# Tuning a minibinder against a DinB-like protein

The target is a DinB-like domain-containing protein from Actinomycetota, possibly a single domain of it. The site combines helices, loops and a short strand, with many acidic and aromatic side chains.

Target sequence: MTKFAGADDLRAAEFVHTSLRGARFTGVDLSEAVIREADLCKVRMRAVDVRDSEIDAPWLFEAENYLLVNGVDVVPLVDAELNRRFPGRVERHADDPAGLRSAWSALERTWSATLERVQTMPTGTVDISIDGEWSFAQTLRHLIMATDTWLGRAILEKDQPYHPIGQPDSSYEDDGRSPFQTERPTYSDVLDVRAGRVAMMRDFLAAATADELAAPRKNPHAPEHEETVLSCLHTILEEEWEHHRYAVRDLDAIDVRTGVRTGARIAASERRRRPDDVR

Starting minibinder: MSFYEKLLEDLDSQEFENLKEKLAAMRKALRKFWDYIDEQEAELEADPDDDDAEERREELEEDEENFEKFRQEYRELRKIRYPDFFYRRR

Predicted starting complex, target first:
């Protein structure tokens, strides 16, 4: 059993693709630690100082999960607050055509407002990466690809649905036959193609019927697994809200760097003043 | 039949309309398996000199290996369903 103690200086240590399952931390300083792509299931933290810390847990609301902070399960509280901050997010699970049209309309309004916000920010904002994450422009390029994947390939069963401007995730292996271009597109081109995909979703949902939602489809990443038209649409809605949340987080961080007050600081101030009254 | 074999049989008996539902079922199974392992560890700690303690330690080791294998299968499938959450890096 390996043990590190007071004489050991482990500042900036890296743990990569390894197991710390069952590790014990006592009297340690983990301030400014960065944890990414880690499994922290069943971790117990006692007598810890977590001031000014951030947790992004994209699967927190899937299945029956809990996260206890001082004995309080915060999962439903966090979900409710996200729904308050992002009107229409609660509709992402809609299971009928009218509900899906309403859910998409909320996303259209939400993205439209965010695009307007970006226009007021300094030149170059759309290309800034925070903490090694995708820039705003890359996020839009990914959403183009996500729509082409789940609507184009899966739902519409197109052989080659991908616009060259789309951006796959970093696990994508380019063997020289990729449909995606290597040149960085202009932001104007990204906006044009993105607008077309937003319209494509709107038009599809306008014509969708309940019977079509139940139709079986193949998973576009793993065709041995089944989907339905509805589950592909839910995946698109999940992609849109989660990547929107990441984009807003990063735009808020950019505003802090430039000294502009952000929506996150305004929301945190509002929560502190009247958290119980804003339900 | 081992706990793991029962767990797999229960999962194999279910039909899933989509990968998200399958992942949810696998997550529930993982929770049950983890709780089972924790319970077995606690029982062994409470009675370390039981006549069957060595056999139970060997069974627990096998269960821990199967748990990690199943957990890895879940993680790989989750990456297939949600690839961009793991790969949002430049």
């Amino acid at each position: 059993m390996t043990k590190f103690a007071g004489a050991d200086d482990l500042r900036a240590a890296e743990f990569v693709h390894t197991s710390l399952r069952g590790a014990r931390f006592t009297g340690v300083d983990l301030s400014e630690a960065v944890i990414r792509e880690a499994d922290l299931c069943k971790v117990r933290m006692r007598a810890v100082d977590v001031r000014d810390s951030e947790i992004d847990a994209p699967w927190l609301f899937e299945a029956e999960n809990y996260l206890l902070v001082n004995g309080v399960d915060v999962v439903p509280l966090v979900d409710a607050e996200l729904n308050r901050r992002f009107p229409g997010r609660v509709e992402r699970h809609a299971d009928d055509p009218a509900g899906l049209r309403s859910a998409w309309s909320a996303l259209e309004r939400t993205w439209s407002a965010t695009l307007e916000r970006v226009q007021t920010m300094p030149t170059g904002t759309v290309d800034i990466s925070i903490d090694g994450e995708w820039s705003f422009a890359q996020t839009l390029r990914h959403l183009i690809m996500a729509t082409d994947t789940w609507l184009g390939r899966a739902i519409l069963e197109k052989d080659q649905p991908y616009h060259p401007i789309g951006q796959p995730d970093s696990s994508y292996e380019d063997d020289g036959r990729s449909p995606f271009q290597t040149e960085r597109p202009t932001y104007s081109d990204v906006l044009d193609v993105r607008a077309g995909r937003v319209a494509m979703m709107r038009d599809f949902l306008a014509a969708a019927t309940a019977d079509e939602l139940a139709a079986p489809r193949k998973n576009p990443h793993a065709p041995e697994h089944e989907e339905t038209v509805l589950s592909c649409l839910h995946t698109i809605l999940e992609e849109e809200w989660e990547h929107h949340r990441y984009a807003v987080r990063d735009l808020d961080a950019i505003d802090v760097r430039t000294g502009v007050r952000t929506g996150a600081r305004i929301a945190a101030s509002e929560r502190r003043r009247r958290p119980d009254d804003v339900r | 039949m081992s706990f793991y074999e029962k767990l797999l049989e229960d999962l194999d008996s279910q039909e899933f309309e989509n990968l998200k539902e399958k992942l949810a079922a696998m997550r529930k199974a993982l929770r049950k398996f983890w709780d089972y392992i924790d319970e077995q560890e606690a029982e062994l700690e409470a009675d370390p000199d039981d006549d069957d303690a060595e056999e139970r330690r060997e069974e627990l080791e096998e269960d821990e290996e199967n748990f990690e294998k199943f957990r890895q299968e879940y993680r790989e499938l989750r990456k297939i369903r949600y690839p961009d959450f793991f790969y949002r890096r430049r």

The binder docks through its second and third helices, the loop before them and its C-terminal tail. Every structure here is modelled, and every binding verdict comes from a prediction about the interface, not a measurement.

Each candidate is compared with the parent sequence, meaning the best design so far. Residues belong to the binder unless I label them as the target's.

## 1. D35Y

D35, in helix 2, forms a salt bridge with target K42. With D35Y, the predicted interaction is undisturbed, and the parent stays. Tyrosine only grazes the lysine, so that bridge looks dispensable, perhaps because D38 also pairs with target K42.

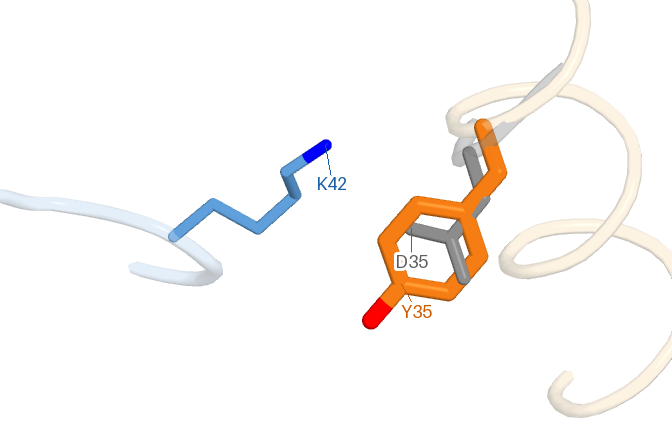
D35Y beside target K42, with the old side chain gray, the new one orange and target residues blue. Dashes in these pictures mark polar contacts in a single prediction; some don't hold up in repeat predictions, and the text doesn't count them.

## 2. F16R/W34Y/R81V/F85Q

F16 brushes target E226, and W34 rests on target C41 and K42. R81, in helix 3, bonds to target T235 and E238, while tail residue F85 lies against target P58, W59, E242 and Y246.

Together, these substitutions strongly disfavor predicted binding and are dropped. No reliable pose emerges. Losing arginine's polar contacts along with aromatic packing could be responsible, but the effects can't be separated.

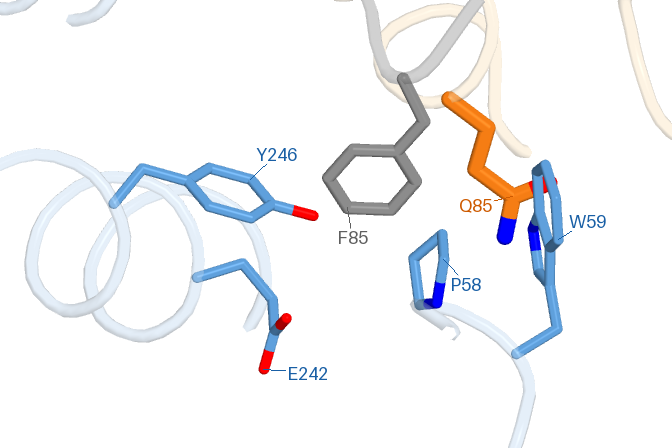
F85Q, overlaid on the parent's pose, with target P58, W59, E242 and Y246.

## 3. R27Q

R27, in helix 2, hydrogen-bonds to target N65. Predicted binding strength for the R27Q variant seems level with the parent, which is retained. Glutamine's amide makes the same bond, so a positive charge appears unnecessary here.

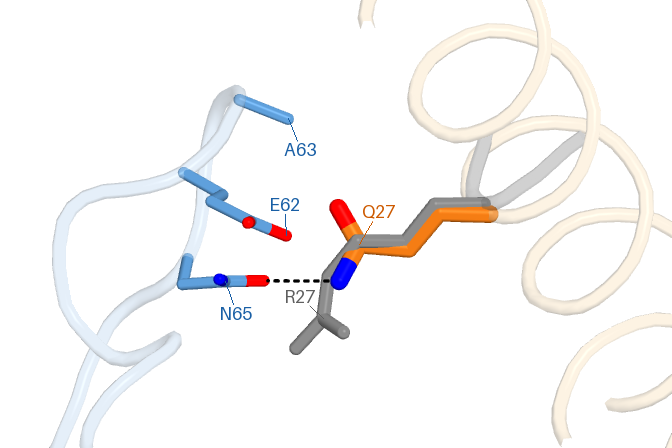
R27Q near target E62, A63 and N65.

## 4. E17L

Loop residue E17 skims the target's E226–T228 strand. E17L seems to leave modelled affinity intact and isn't kept. Leucine makes equally little contact, probably too little for removing a negative charge near those glutamates to matter.

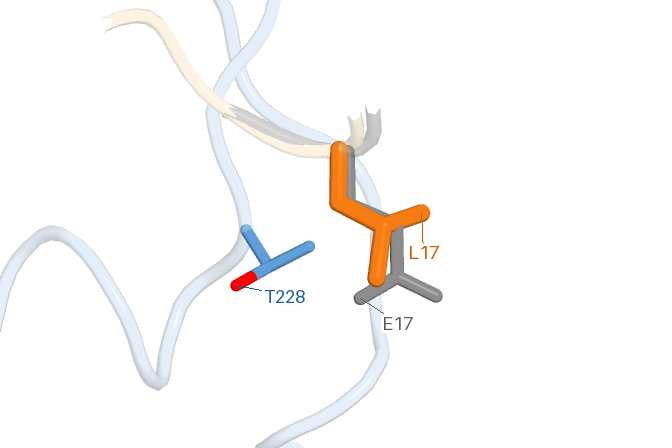
E17L next to target T228.

## 5. F85R

F85 sits among target P58, W59, E242 and Y246. Following F85R, predicted binding is essentially unaltered, so the parent stands. Arginine trades that packing for a salt bridge to target E239, while R81 loses its bridge to target E238. These acidic surroundings apparently accept a cation about as well as a ring.

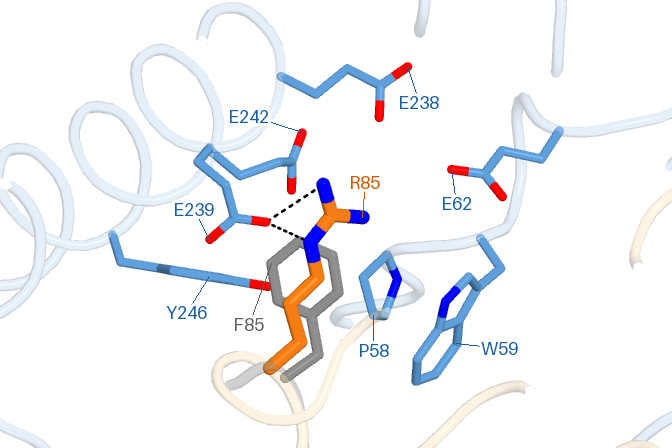
F85R among target W59, E238, E239, E242 and Y246.

## 6. L19Y/R78V/P83E/D84Q

L19 leans on target H225 and shares a backbone hydrogen bond with target E226. R78 lies on target W59, P83 meets target H221, and D84 hydrogen-bonds to target H142 and H243.

Once these substitutions are made, the binder is expected to grip more loosely, and they are discarded. The pose shifts: Y19 keeps leucine's contacts, but V78 hardly reaches the tryptophan, E83 moves to target S170 and S171, and Q84 settles on target H221. R81 also leaves target T235. The cost may lie in this broad rearrangement.

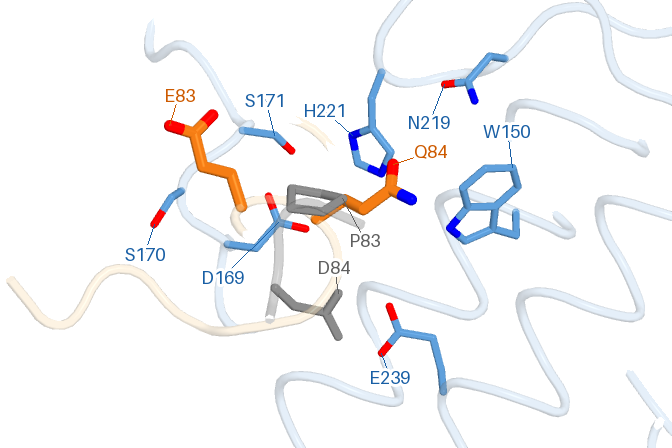
P83E/D84Q with target S170, S171, H221 and E239.

## 7. R27L/R71G/R88P/R90K

R27 bonds to target N65, and R71 pairs with target D39 near the like-charged target R21. In the tail, R88 contacts target E133, W134, H243 and Y246, while R90 touches target S129 and bonds to the backbone of target G132.

The computed interaction is undisturbed by this set, and the parent stays. P88 still packs against target E133 and W134, but L27 and K90 make only glancing contact and G71 none that lasts. The contacts don't explain why so many losses are tolerated.

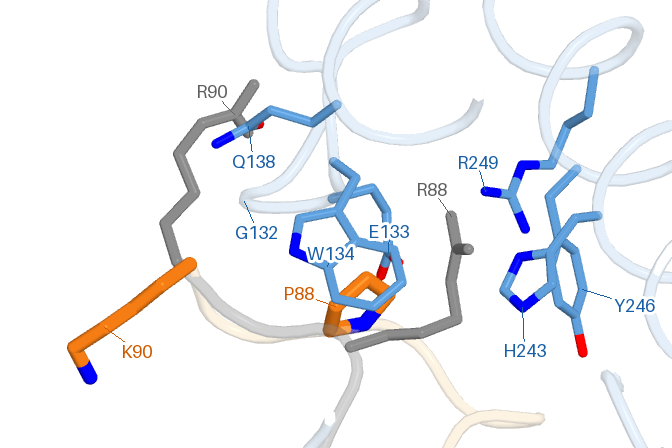
R88P/R90K near target G132, E133, W134 and Q138.

## 8. R78F

R78, in helix 3, rests on target W59. R78F has a neutral influence on predicted binding and isn't adopted. Phenylalanine packs on the same indole, which suggests this contact doesn't need a charge.

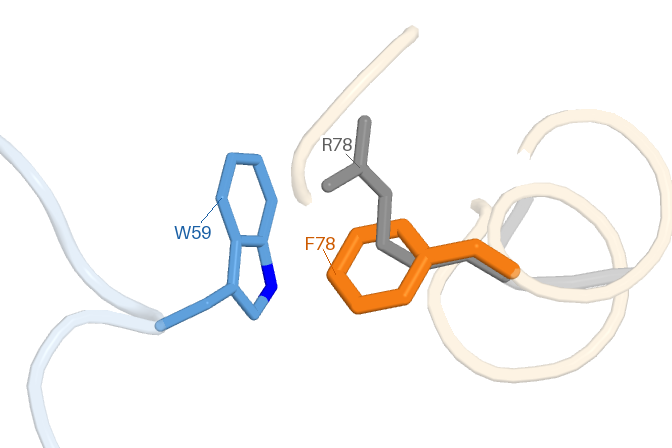
R78F against target W59.

## 9. N18Q/L19V/R27L/R71M

N18 touches target E227 and S231, and L19 meets target H225 and E226. R27 and R71 bond to target N65 and D39, respectively.

Computed binding strength for this variant seems level with the parent, which remains. Q18 and V19 preserve the old contacts, L27 just brushes target N65, and M71 packs on target D39. R78 picks up a salt bridge to that aspartate, possibly compensating.

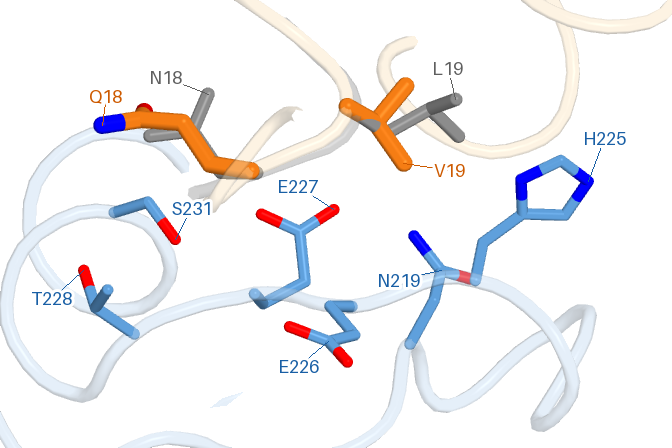
N18Q/L19V along target H225, E226, E227 and S231.

## 10. L19D/I80Y/F86H/R88E

L19 sits on target H225, I80 grazes target H221 and A222, and F86 packs against target E37 and W59. R88's partners include target E133, through a salt bridge.

This combination seems to diminish predicted affinity sharply and is rejected. There is no dependable pose to inspect. Charge repulsion is plausible, since the new carboxylates would fall near target E226 and E133, but no substitution is isolated.

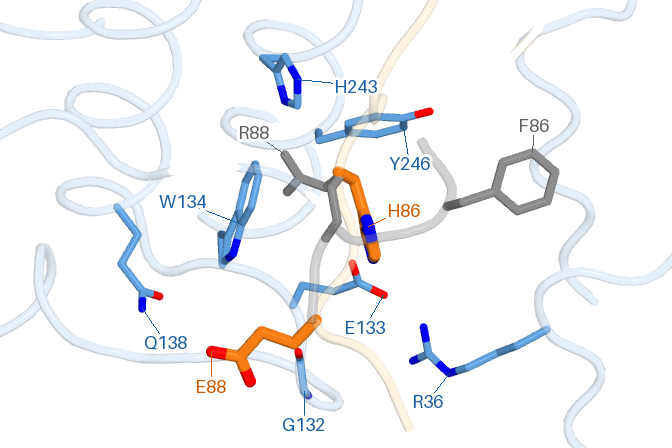
F86H/R88E with target R36, E133, W134 and H243.

## 11. K22E/R81M/F86L/R88K

K22 lightly touches target H225, and R81 bonds to target T235 and E238. F86 covers target E37 and W59, while R88 reaches target E133, W134, H243 and Y246.

Following these substitutions, predicted binding is reduced, so none is kept. E22 gains a hydrogen bond to target H225, but M81 offers only packing on target W150. L86 and K88 make little contact, and D84 loses its histidine bonds. Weaker anchoring from position 81 onward is a likely cause.

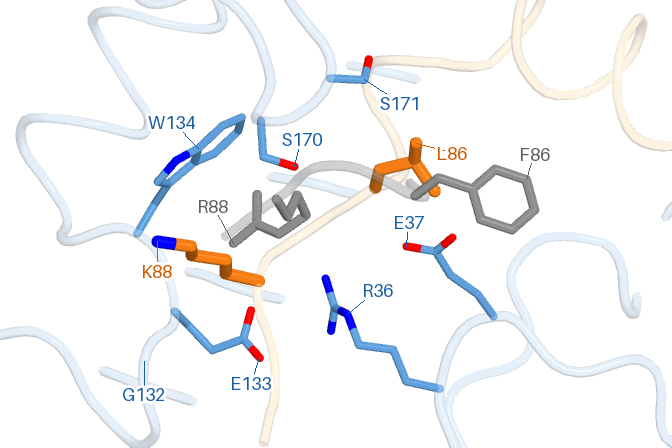
F86L/R88K near target R36, G132 and E133.

## 12. F67L/R71K/F86Y/R90Q

F67 packs on target R21, R71 pairs with target D39, F86 contacts target E37 and W59, and R90 meets target S129 and G132.

Once this set is in, the binder is predicted to grip more tightly, and it becomes the parent sequence. L67 largely lets go, while K71 and Y86 keep the old contacts. Q90 adds hydrogen bonds to target S129, Q138 and the E133 backbone, as suits an amide that both donates and accepts. Binder E64 and K79 also gain salt bridges to target R21 and E37, respectively. These polar additions may explain the gain, though the credit belongs to the whole set.

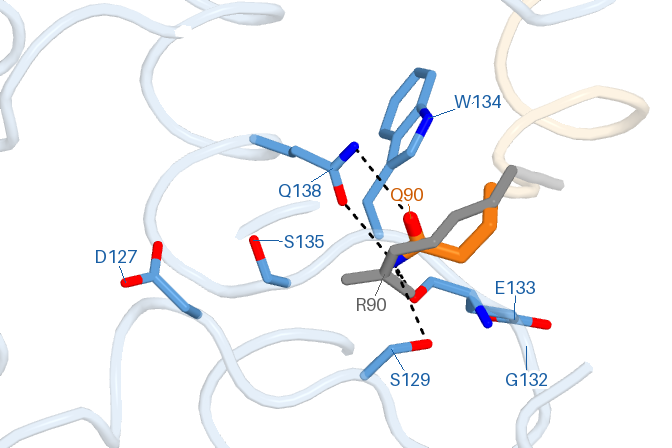
R90Q among target S129, G132, E133 and Q138.

## 13. N18D/K20A/D52E/E68D

N18 lies on target E227 and S231, K20 pairs with target E62 and E238, and E68 with target R21. D52 has no lasting target contact.

The predicted interaction is undisturbed by these substitutions, so the parent stays. D68 keeps its bridge, E52 stays clear of the target, and D18 still packs despite the like charge of target E227. A20 gives up lysine's bridges, which therefore look nonessential.

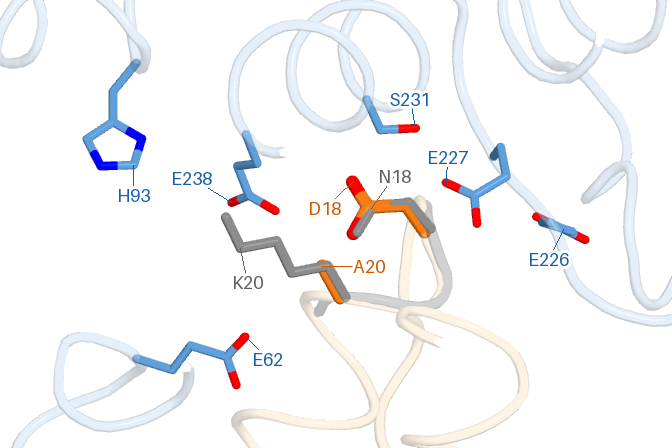
N18D/K20A with target E62, E227, S231 and E238.

## 14. F16N/L19Q/L67T/E68D

F16 and L67 graze target E226 and R21, respectively. L19 packs on target H225 and bonds through its backbone to target E226 and E227, while E68 pairs with target R21.

These substitutions disfavor predicted binding and are dropped. N16 and T67 lose contact, Q19 loses the bond to target E227, and D68 holds its bridge. E68D was tolerated in candidate 13, so I suspect the swaps from hydrophobic to polar side chains.

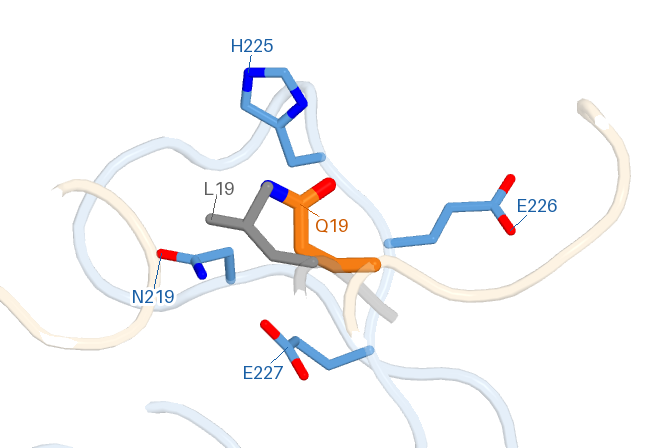
L19Q beside target H225, E226 and E227.

## 15. R27D/R81K/P83K/Y86I

R27 now only brushes target C41 and N65. R81 contacts target W150, T235 and E238, P83 touches target H221, and Y86 lies on target E37 and W59.

Predicted binding strength for this variant seems level with the parent, which is retained. D27 remains peripheral and I86 preserves the packing. K81 keeps the bond to target T235 but switches its bridge to target E227, and K83 gains one with target D169. Gains and losses may cancel.

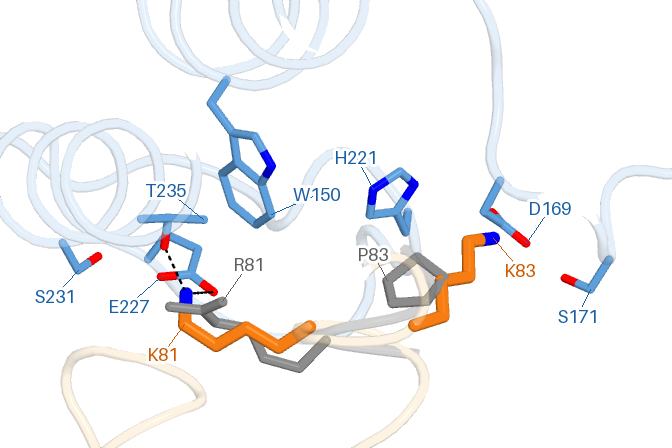
R81K/P83K with target D169, H221, E227 and T235.

## 16. R78M

R78 still rests on target W59. R78M seems to enhance predicted affinity and is carried forward as the parent. Methionine packs on the same tryptophan, so the contact pattern alone doesn't explain the gain. A flexible, uncharged chain may fit the indole well without the cost of partly burying a charge. Hydrophobicity probably isn't enough, since phenylalanine was neutral on the earlier parent.

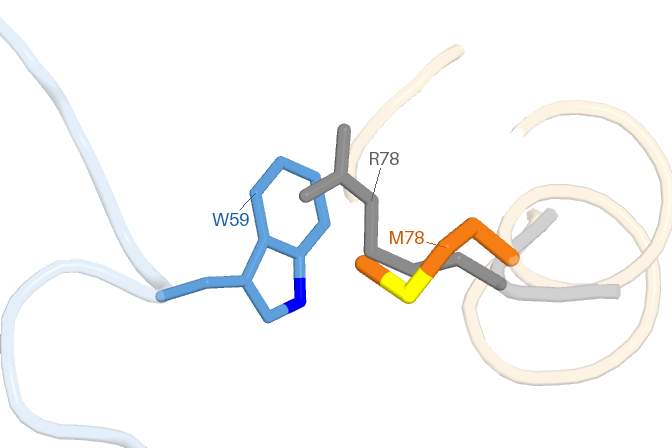
R78M against target W59.

## 17. R81K

R81 packs on target W150, hydrogen-bonds to target T235 and pairs with target E238. Following R81K, predicted binding is reduced, and arginine stays.

Lysine keeps target T235 but loses the tryptophan and again bridges to target E227, whose bonds to the backbones of E17 and L19 disappear. Arginine's longer reach and flat guanidinium probably suit this spot better. The other substitutions in candidate 15, or its different parent, may have masked this cost.

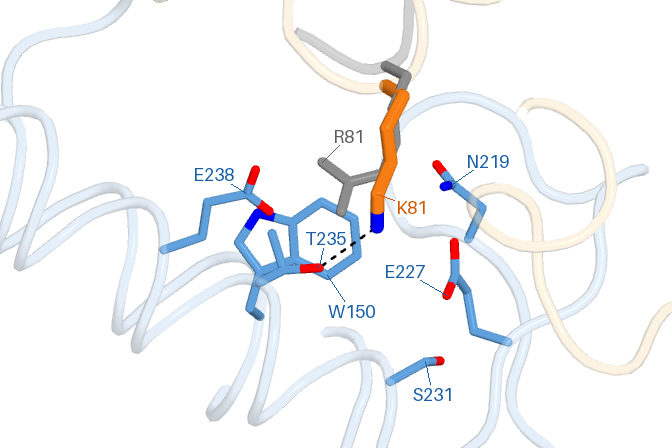
R81K among target W150, E227, T235 and E238.

## What this target wants from a binder

The best design is candidate 16, which carries F67L/R71K/R78M/F86Y/R90Q and is predicted to bind better than the start.

Final sequence: MSFYEKLLEDLDSQEFENLKEKLAAMRKALRKFWDYIDEQEAELEADPDDDDAEERREELEEDEENLEKFKQEYRELMKIRYPDFYYRRQ

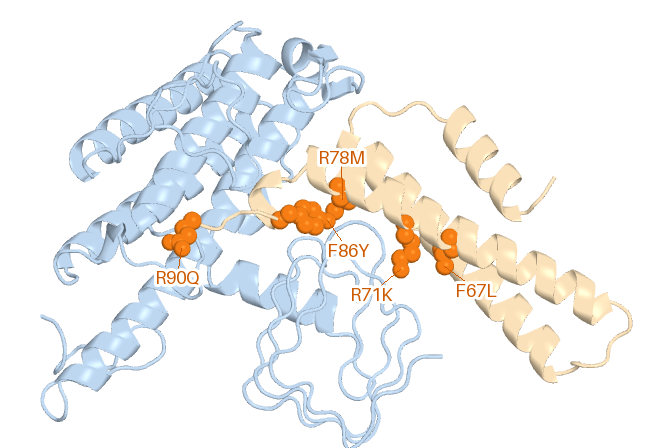
The final complex, with the target pale blue, the binder pale orange and side chains that differ from the start as orange spheres.

The end of helix 3 and the tail carry much of the modelled interface. The predictions most clearly favor methionine at 78, on target W59, and arginine at 81, against target W150, T235 and E238.

With less certainty, they favor D84 by target H142 and H243, an aromatic or isoleucine at 86, and glutamine at 90. Position 85 accepts phenylalanine or arginine. Position 19 seems to prefer leucine or valine on target H225, beside its backbone bond to the strand. W34 and Y87 also pack on the target, but their importance is never tested alone.

Positions 17, 27 and 35 look forgiving. Avoid lysine at 81 on its own, and be wary of polar residues at 19, acid at 88, or removing several contacts around the tail at once, although those last warnings rest on combined substitutions.